# Shaping a minibinder against a DWNN domain-containing protein

The target, a DWNN domain-containing protein from Bilateria (possibly one domain of it): MSCIHYKFKSSLDYNSVTFDGLHLSLSDLKKAISQQKRLKPGEFDLEITNAQTGDVYKKNDELIAKNTSVIVSRVPVNKTTASSTQKSWEAFKQECAKVVRVSLW

The starting design, an 83-residue minibinder with three helices: PSPEEIDEMIKHEIMRVLQQIFNVLSDLRAFPRWLPKAGEVQKELMSIALMLKRGEISKMQMLRKARRLLRKVRRALREAEAQ

The two are predicted to dock like this:
């Protein structure tokens, strides 16, 4: 009866997870999304962000209220490699966006 | 709409497409076997951005190139997901 709306950051389309009650835990939401999208266990983790506030849900037992919209991203499981690669990726995005913005304005 | 309003719309559309490319690349980079492809797309995107900065392409050319690149990286992500 209740639902949470989700969209992968890379996707144009929203999907829904349906459940009973007023809220769903972060861990249960990740499980439901993984099952619905048939994601391979252990290949990557999911990062769940509130679409309105931009806040990242961090604790597995944290509750997400019905009718909430979330943005889903795939993240690497290996945090040591992910941290180094993520820093380089963020730097690329910032520099590329800066080049384009300065060129337009 | 005025020519100035149209110009602003094109600038904002370029930035919107750029953000979409970043979003798709971010997901693609979660697949280790596609990291070389993601790197290829990153180099191509920076190349296009620098061409715009140097005045070698127009804003409309930039938008067309960015949209083409977005389609390319979306295709790559679908291939990665199908594995």
């Amino acid at each position: 009866m209740s639902c949470i709306h989700y969209k992968f950051k890379s996707s144009l389309d929203y999907n829904s997870v349906t459940f009973d009650g007023l809220h769903l835990s972060l861990s249960d939401l990740k499980k439901a999304i993984s099952q619905q999208k048939r994601l391979k266990p252990g290949e990557f983790d999911l990062e769940i962000t509130n679409a309105q506030t931009g806040d990242v849900y961090k604790k597995n037992d944290e509750l997400i209220a019905k009718n909430t919209s979330v943005i889903v991203s795939r993240v690497p499981v290996n945090k040591t490699t992910a941290s180094s690669t993520q820093k380089s990726w963020e730097a690329f995005k910032q520099e590329c966006a800066k080049v384009v913005r300065v060129s337009l304005w | 709409p005025s020519p100035e309003e149209i110009d602003e719309m094109i600038k904002h559309e370029i930035m919107r497409v750029l953000q979409q490319i970043f979003n798709v690349l971010s997901d693609l980079r979660a697949f280790p076997r596609w990291l070389p492809k993601a790197g290829e797309v990153q180099k191509e995107l920076m190349s296009i951005a620098l061409m715009l900065k140097r005045g070698e392409i127009s804003k409309m050319q930039m938008l067309r190139k960015a949209r083409r690149l977005l389609r390319k990286v979306r295709r790559a992500l679908r291939e990665a997901e199908a594995q």

The site has two parts. A helical stretch of the target displays Trp89, Phe92, Val100, Leu104 and, at its tip, Trp105. Beside it lies a more polar target patch around Lys9, Ser10 and Arg74. The binder's first helix spans both, with support from the other two.

All structures and outcomes here come from computational prediction, and none is measured. Residues belong to the binder unless marked as the target's.

## The middle of the first helix

Mutant 1: what do M9R, S26E and P32S do to the starting design?

Prediction: the modelled interface improves, and all three mutations are kept. Like Ser26, Glu26 rests against target Trp89, but it adds salt bridges to target Lys9 and Lys93, despite the like charge of target Glu90 nearby. Positions 9 and 32 make no lasting contact, so the bridges are a plausible, unproven explanation.

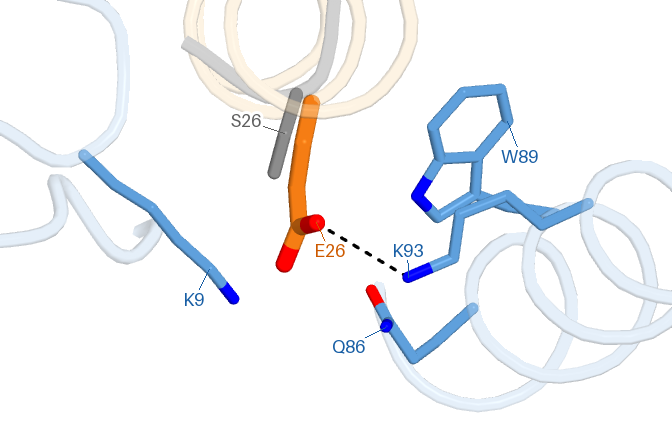
S26E, with the old side chain in gray, the new one in orange, and target Lys9, Gln86, Trp89 and Lys93 in blue. Only one of the repeated predictions is pictured each time, with dashes for its possible hydrogen bonds; the text goes by what most predictions agree on, which may be fewer bonds.

Mutant 2: what happens on adding P1S, F22L and P36K?

Prediction: computed binding goes up, making this the best design so far. Phe22 lies against target Trp89, Lys93, Cys96 and Ala97, whereas Leu22 meets target Phe92 and Lys93. The smaller side chain may fit this helical surface better, though the other mutations, both off the interface, could contribute.

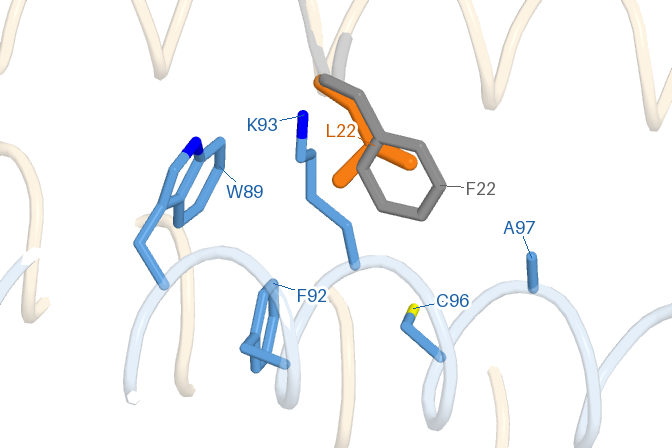
F22L beside target Trp89, Phe92, Lys93, Cys96 and Ala97.

Mutant 3: how do N23D, E26S and D27L fare?

Prediction: the modelled interface deteriorates. Position 23 loses its hydrogen bond to the backbone of target Lys9, and Ser26 gives up the salt bridges. Leucine cannot reproduce Asp27's hydrogen bond to target Ser10 or its salt bridge to target Arg74.

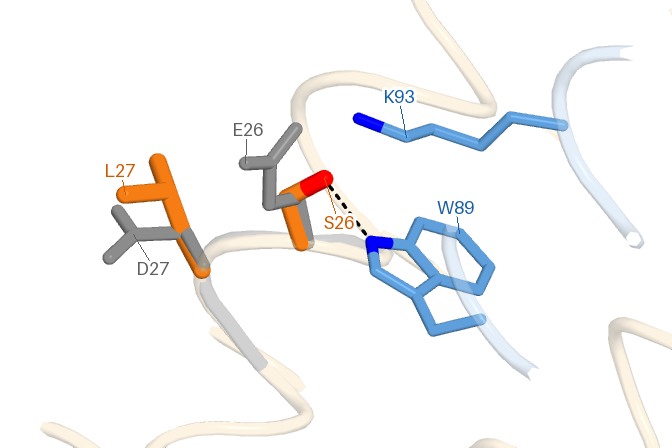
E26S and D27L near target Trp89 and Lys93, with the old binder laid onto the new pose.

Mutant 4: what about E8V, L22E and D27Q?

Prediction: a large loss. Val8 drops the hydrogen bond to target Trp105, Glu22 retains target Lys93 but leaves target Phe92, and Gln27 disengages from the polar patch. The cost may be spread along the whole helix.

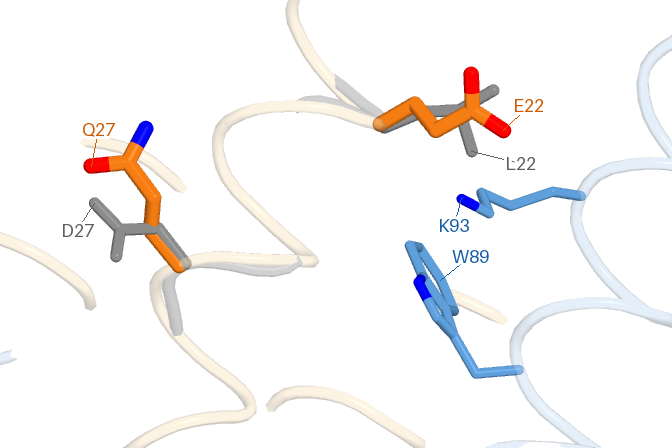
D27Q and L22E near target Trp89 and Lys93, with the old binder overlaid on the new pose.

## Along the target helix and beside it

Mutant 5: how does the design respond to D27N, M46F and A49L?

Prediction: computed binding goes down sharply. Asn27, similar in shape to aspartate but neutral, loses target Ser10 and Arg74. Phe46 trades target Cys96 for target Val99, while Leu49 presses on target Cys96 and Val100, which alanine only grazes. The binder shifts, perhaps to accommodate the bulk.

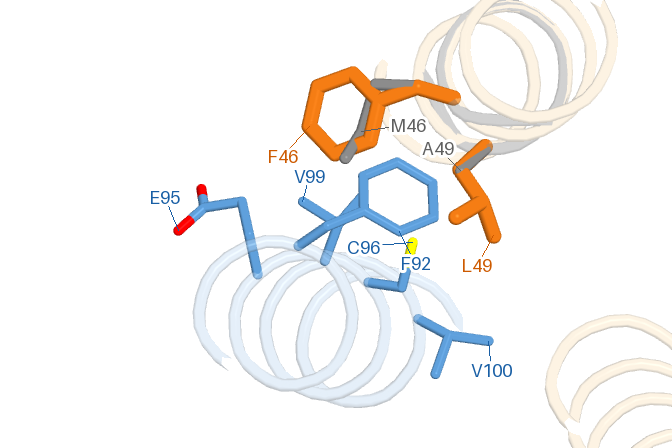
M46F and A49L against target Phe92, Glu95, Cys96, Val99 and Val100, with the old binder laid onto the new pose.

Mutant 6: what follows from K11Y, L77F and E81D?

Prediction: the calculation strongly disfavors them. Tyr11 touches target Arg101 and Leu104 but lacks Lys11's hydrogen bond to the latter's backbone. Positions 8, 11 and 12 all release target Trp105. Phe77 packs against target Arg74 and Asp81 keeps the salt bridge there, suggesting the trouble lies nearer position 11.

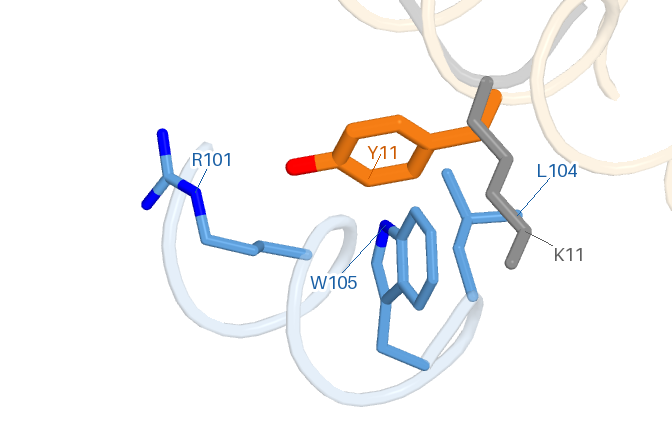
K11Y beside target Arg101, Leu104 and Trp105.

Mutant 7: what do L22F, V24R and L50V bring?

Prediction: a large loss. Beforehand, Leu22 meets target Phe92 and Lys93, Val24 sits against target Ser10, and Leu50 grazes target Val99. The mutant cannot be placed reliably on the target, so its contacts offer no explanation.

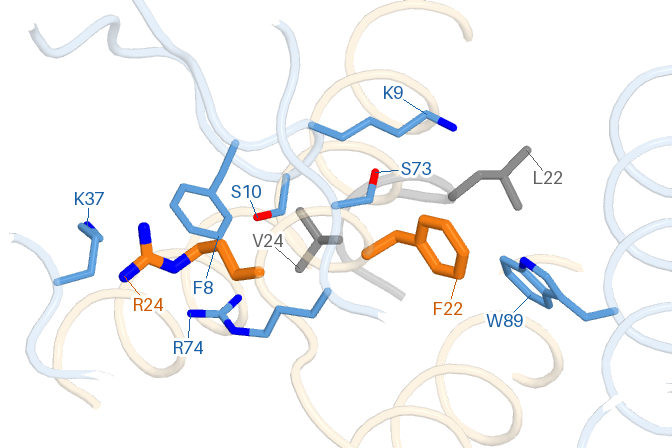
L22F and V24R laid onto the earlier design's pose, near target Lys9, Ser10, Arg74 and Trp89.

Mutant 8: how do K11R, N23F and E81D compare?

Prediction: computed binding is essentially unchanged, and the mutations are not kept. Arg11 stays against target Leu104 and Trp105, and Phe23 against target Lys9, though both lose hydrogen bonds to the target backbone. Asp81 still pairs with target Arg74, so E81D alone seems unlikely to explain mutant 6.

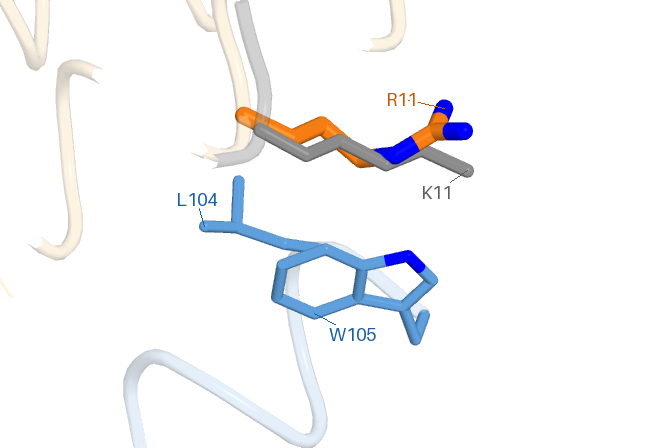
K11R beside target Leu104 and Trp105.

## Around target Trp89 and the polar patch

Mutant 9: what is the effect of E26K, D27P and F31Y?

Prediction: the modelled interface deteriorates. Lys26 reverses the charge facing the target's lysines and loses the salt bridges. Pro27 leaves the polar patch, Tyr31 loses Phe31's contacts with target Phe44 and Arg74, and the binder shifts. Proline may also strain the helix.

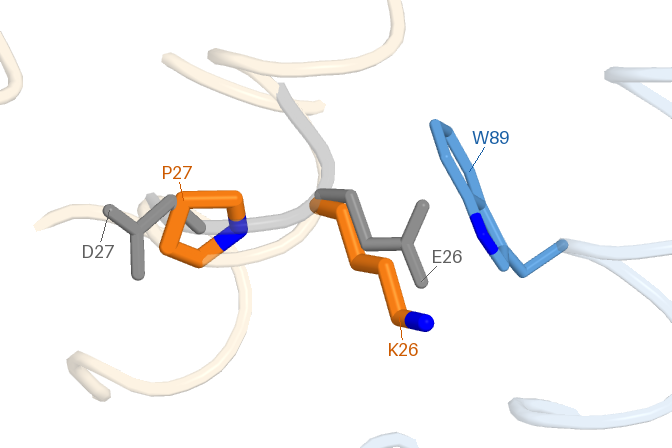
E26K and D27P near target Trp89, with the old binder overlaid on the new pose.

Mutant 10: what happens with E26Q, M62Q and R74V?

Prediction: computed binding goes down. Gln26 still touches target Trp89, but a hydrogen bond to target Lys93 replaces the salt bridges. The binder's positions 62 and 74 at most brush the target before or after, which points tentatively to the missing negative charge.

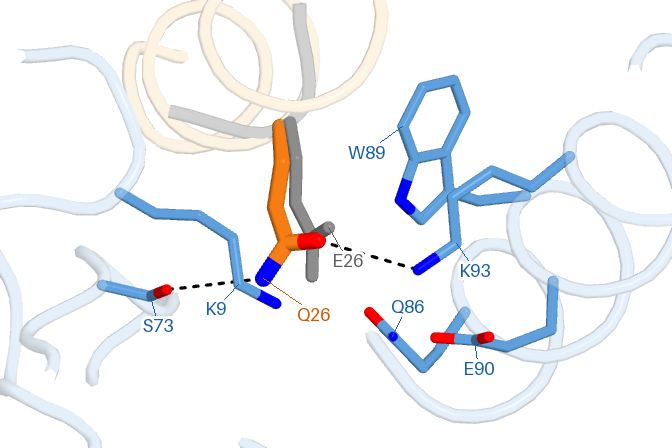
E26Q among target Lys9, Trp89, Glu90 and Lys93.

Mutant 11: where do L25I, D27E and V41F lead?

Prediction: to a loss in computed binding. Ile25 stays on target Trp89, Glu27 preserves the bonds to target Ser10 and Arg74, and position 41 remains off the interface. The contacts do not explain this result.

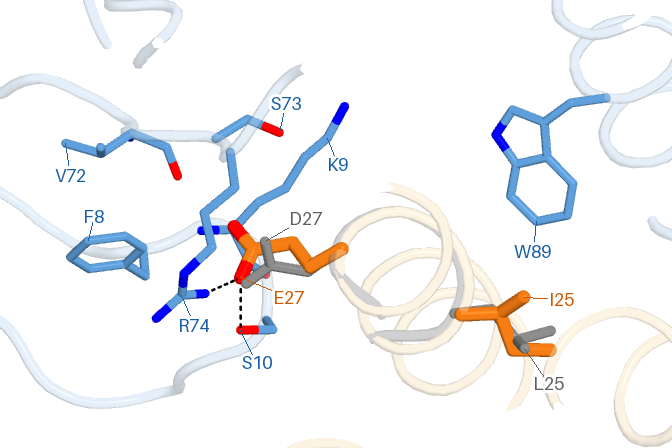
D27E and L25I with target Lys9, Ser10, Arg74 and Trp89.

Mutant 12: what if L25I comes with G39A and I48L?

Prediction: the calculation favors this set, which becomes the best design so far. Ile25 keeps leucine's contact with target Trp89. Positions 39 and 48 stay off the interface, but neighboring Ala49 now reaches target Val99. Alanine suits helices better than glycine, so a steadier second helix is one possible reason.

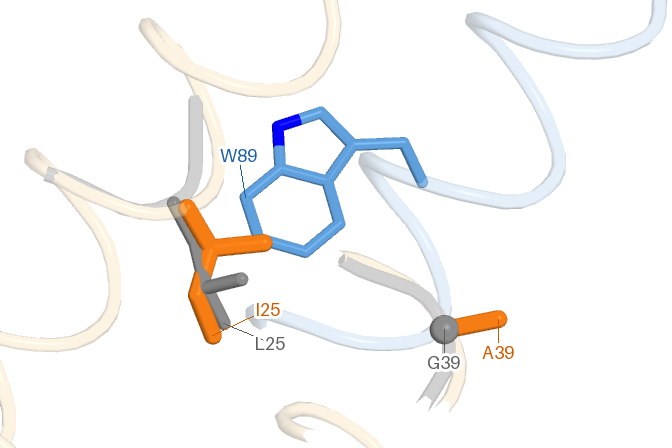
L25I and G39A, shown with target Trp89.

## The two ends of the interface

Mutant 13: how do M15D, D27Q and Q83E fare?

Prediction: computed binding is greatly reduced. Met15 nestles among target Val100, Arg101, Leu104 and Trp105, while the short, charged Asp15 hardly reaches the last of these. Gln27 again leaves the polar patch, and position 83 loses its backbone hydrogen bond to target Lys40.

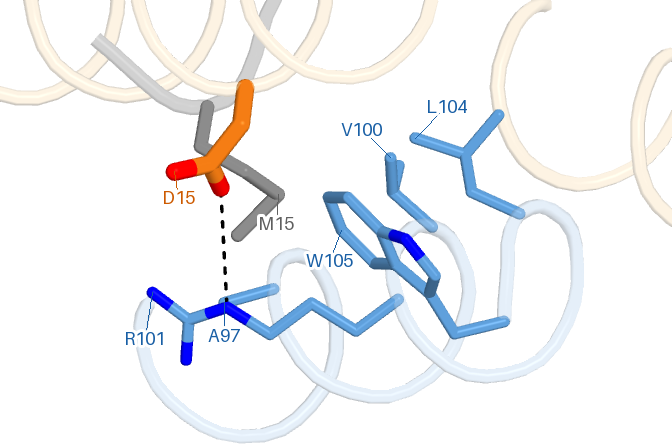
M15D beside target Ala97, Val100, Arg101, Leu104 and Trp105.

Mutant 14: what about H12F, V24A and F31Y?

Prediction: the modelled interface deteriorates markedly. Phe12 keeps histidine's contact with target Trp105, but the smaller Ala24 only skims target Ser10. Tyr31 again loses target Phe44 and Arg74, hinting that its added hydroxyl fits poorly there.

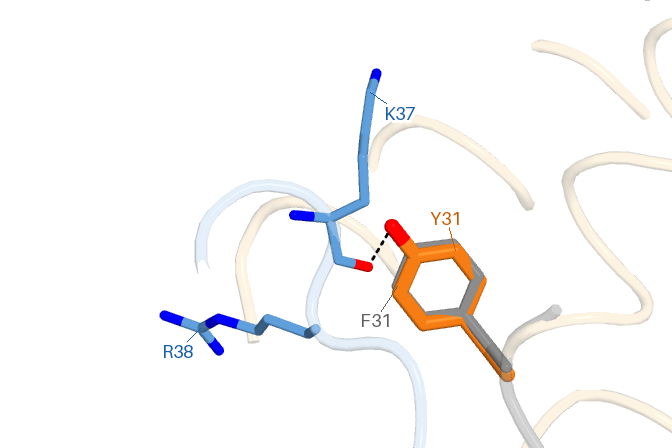
F31Y near target Lys37 and Arg38, with the old binder laid onto the new pose.

Mutant 15: what do E8M, D27H and Q42S change?

Prediction: computed binding falls steeply. Met8 touches target Trp105 without glutamate's hydrogen bond, and the shorter Ser42 keeps target Phe92 but loses target Trp89. His27 leaves the polar patch, where Asn23, Val24 and Glu26 also lose contacts.

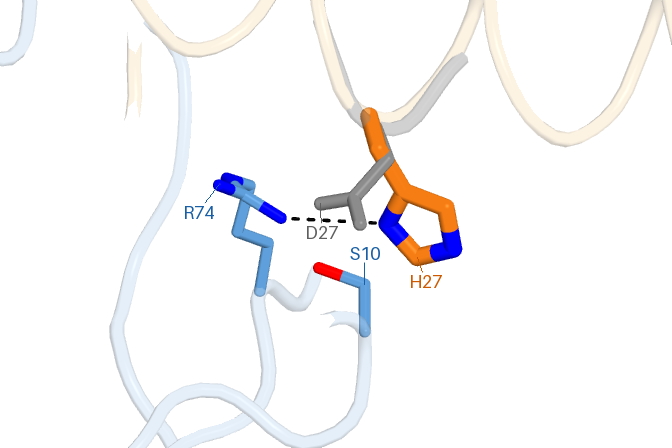
D27H near target Ser10 and Arg74, with the old binder overlaid on the new pose.

Mutant 16: how does the design respond to E8W, N23W and V24N?

Prediction: a large loss. Trp8 lets go of target Trp105. Trp23 lies against target Lys9 without asparagine's hydrogen bond, and Glu26 loses its bridge to that lysine. Asn24 adds a hydrogen bond to the backbone of target Ser10. Mutant 8 tolerates similar losses, so the contacts leave the size of this drop unexplained.

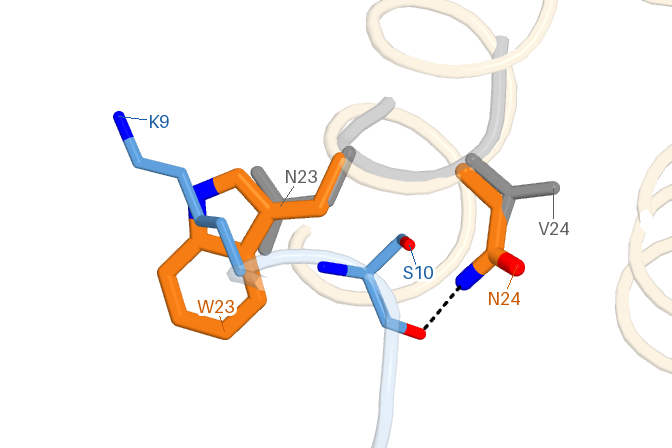
N23W and V24N beside target Lys9 and Ser10.

Mutant 17: what comes of K11A, M15E and L50M?

Prediction: computed binding stays about level, and the best design so far stands. Ala11 loses the hydrogen bond to the backbone of target Leu104, but Lys59 supplies one. Glu15 gives up target Val100 while forming a salt bridge to target Arg101 and a hydrogen bond to target Trp105, a reach Asp15 seems to lack. Met50 settles onto target Val99. Gains and losses may cancel.

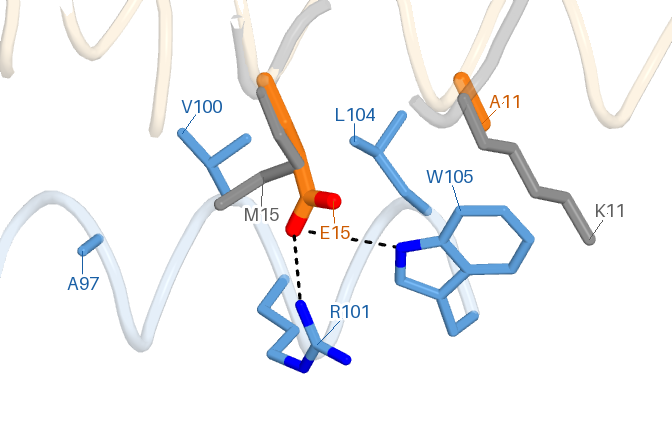
M15E and K11A with target Val100, Arg101, Leu104 and Trp105.

Mutant 18: what is the effect of L22F, D27E and R64E?

Prediction: the calculation strongly disfavors them. Phe22 returns to its earlier partners and leaves target Phe92. Glu27 keeps aspartate's bonds and adds one to the backbone of target Arg74, while position 64 stays off the interface. The contacts give no clear cause, but the result echoes mutants 7 and 11, which carry L22F and D27E respectively.

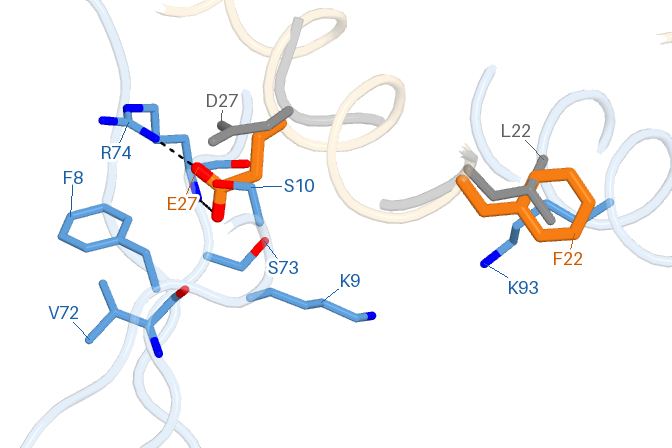
D27E and L22F near target Lys9, Ser10, Arg74 and Lys93.

Mutant 19: how do H12Y, R29V and L52I compare?

Prediction: computed binding goes down sharply. Tyr12 stays on target Trp105. Val29 loses the long arginine's contact with target Trp89 and its hydrogen bond to the backbone of target Thr85. Ile52 keeps target Leu104 but loses target Ser103. Both new β-branched side chains may also suit their helices less well.

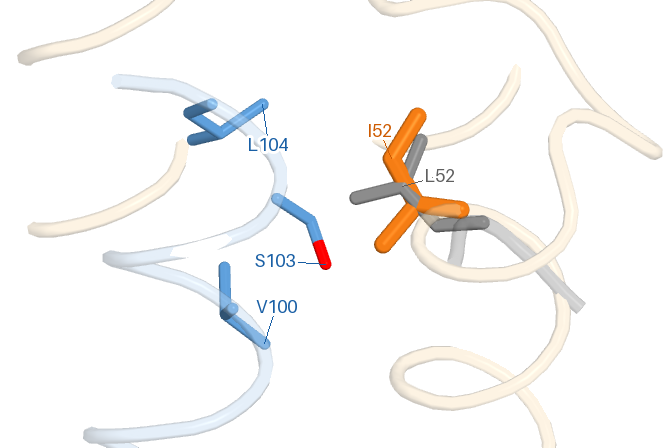
L52I beside target Val100, Ser103 and Leu104.

## The whole interface

The best design overall is mutant 12, with predicted binding greatly improved over the start. It carries P1S, M9R, F22L, L25I, S26E, P32S, P36K, G39A and I48L.

Its sequence: SSPEEIDERIKHEIMRVLQQILNVIEDLRAFSRWLKKAAEVQKELMSLALMLKRGEISKMQMLRKARRLLRKVRRALREAEAQ

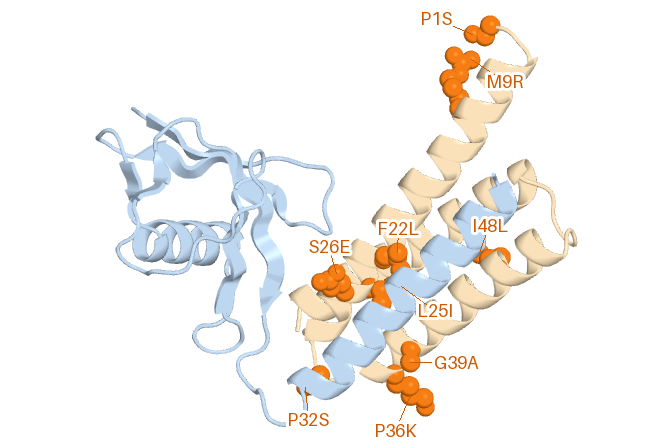
The final complex, with the target in pale blue, the binder in pale orange, and side chains that differ from the start as orange spheres.

What does this target want? Every mutant combines several mutations, so preferences at single positions are inferences. At the polar patch, the predictions favor Asp27 facing target Ser10 and Arg74, and Glu26 between target Lys9 and Lys93. Every mutant that replaces either is disfavored, even when glutamate preserves the charge at 27. Nearby, they favor keeping Val24 against target Ser10 and Phe31 against target Phe44 and Arg74.

Along the target helix, the predictions favor medium-sized nonpolar side chains: Leu22 on target Phe92, Ile25 on target Trp89, Met46 on target Phe92 and Cys96, and Met15 and Leu52 around target Leu104. A small Ala49 fits beside target Val99, and a long Arg29 reaches the backbone of target Thr85. There is some latitude near target Trp105, where mutants with Arg11, or with Ala11 and Glu15, hold their predicted binding.

The calculations argue against removing the negative charge at 26 or 27, lengthening Asp27, shortening the side chains at 15 or 29, and placing phenylalanine or glutamate at 22 or tyrosine at 11 or 31. Above all, they favor a binder that holds both parts of the site at once, with well-placed acids at the polar patch and snug nonpolar packing along the helix.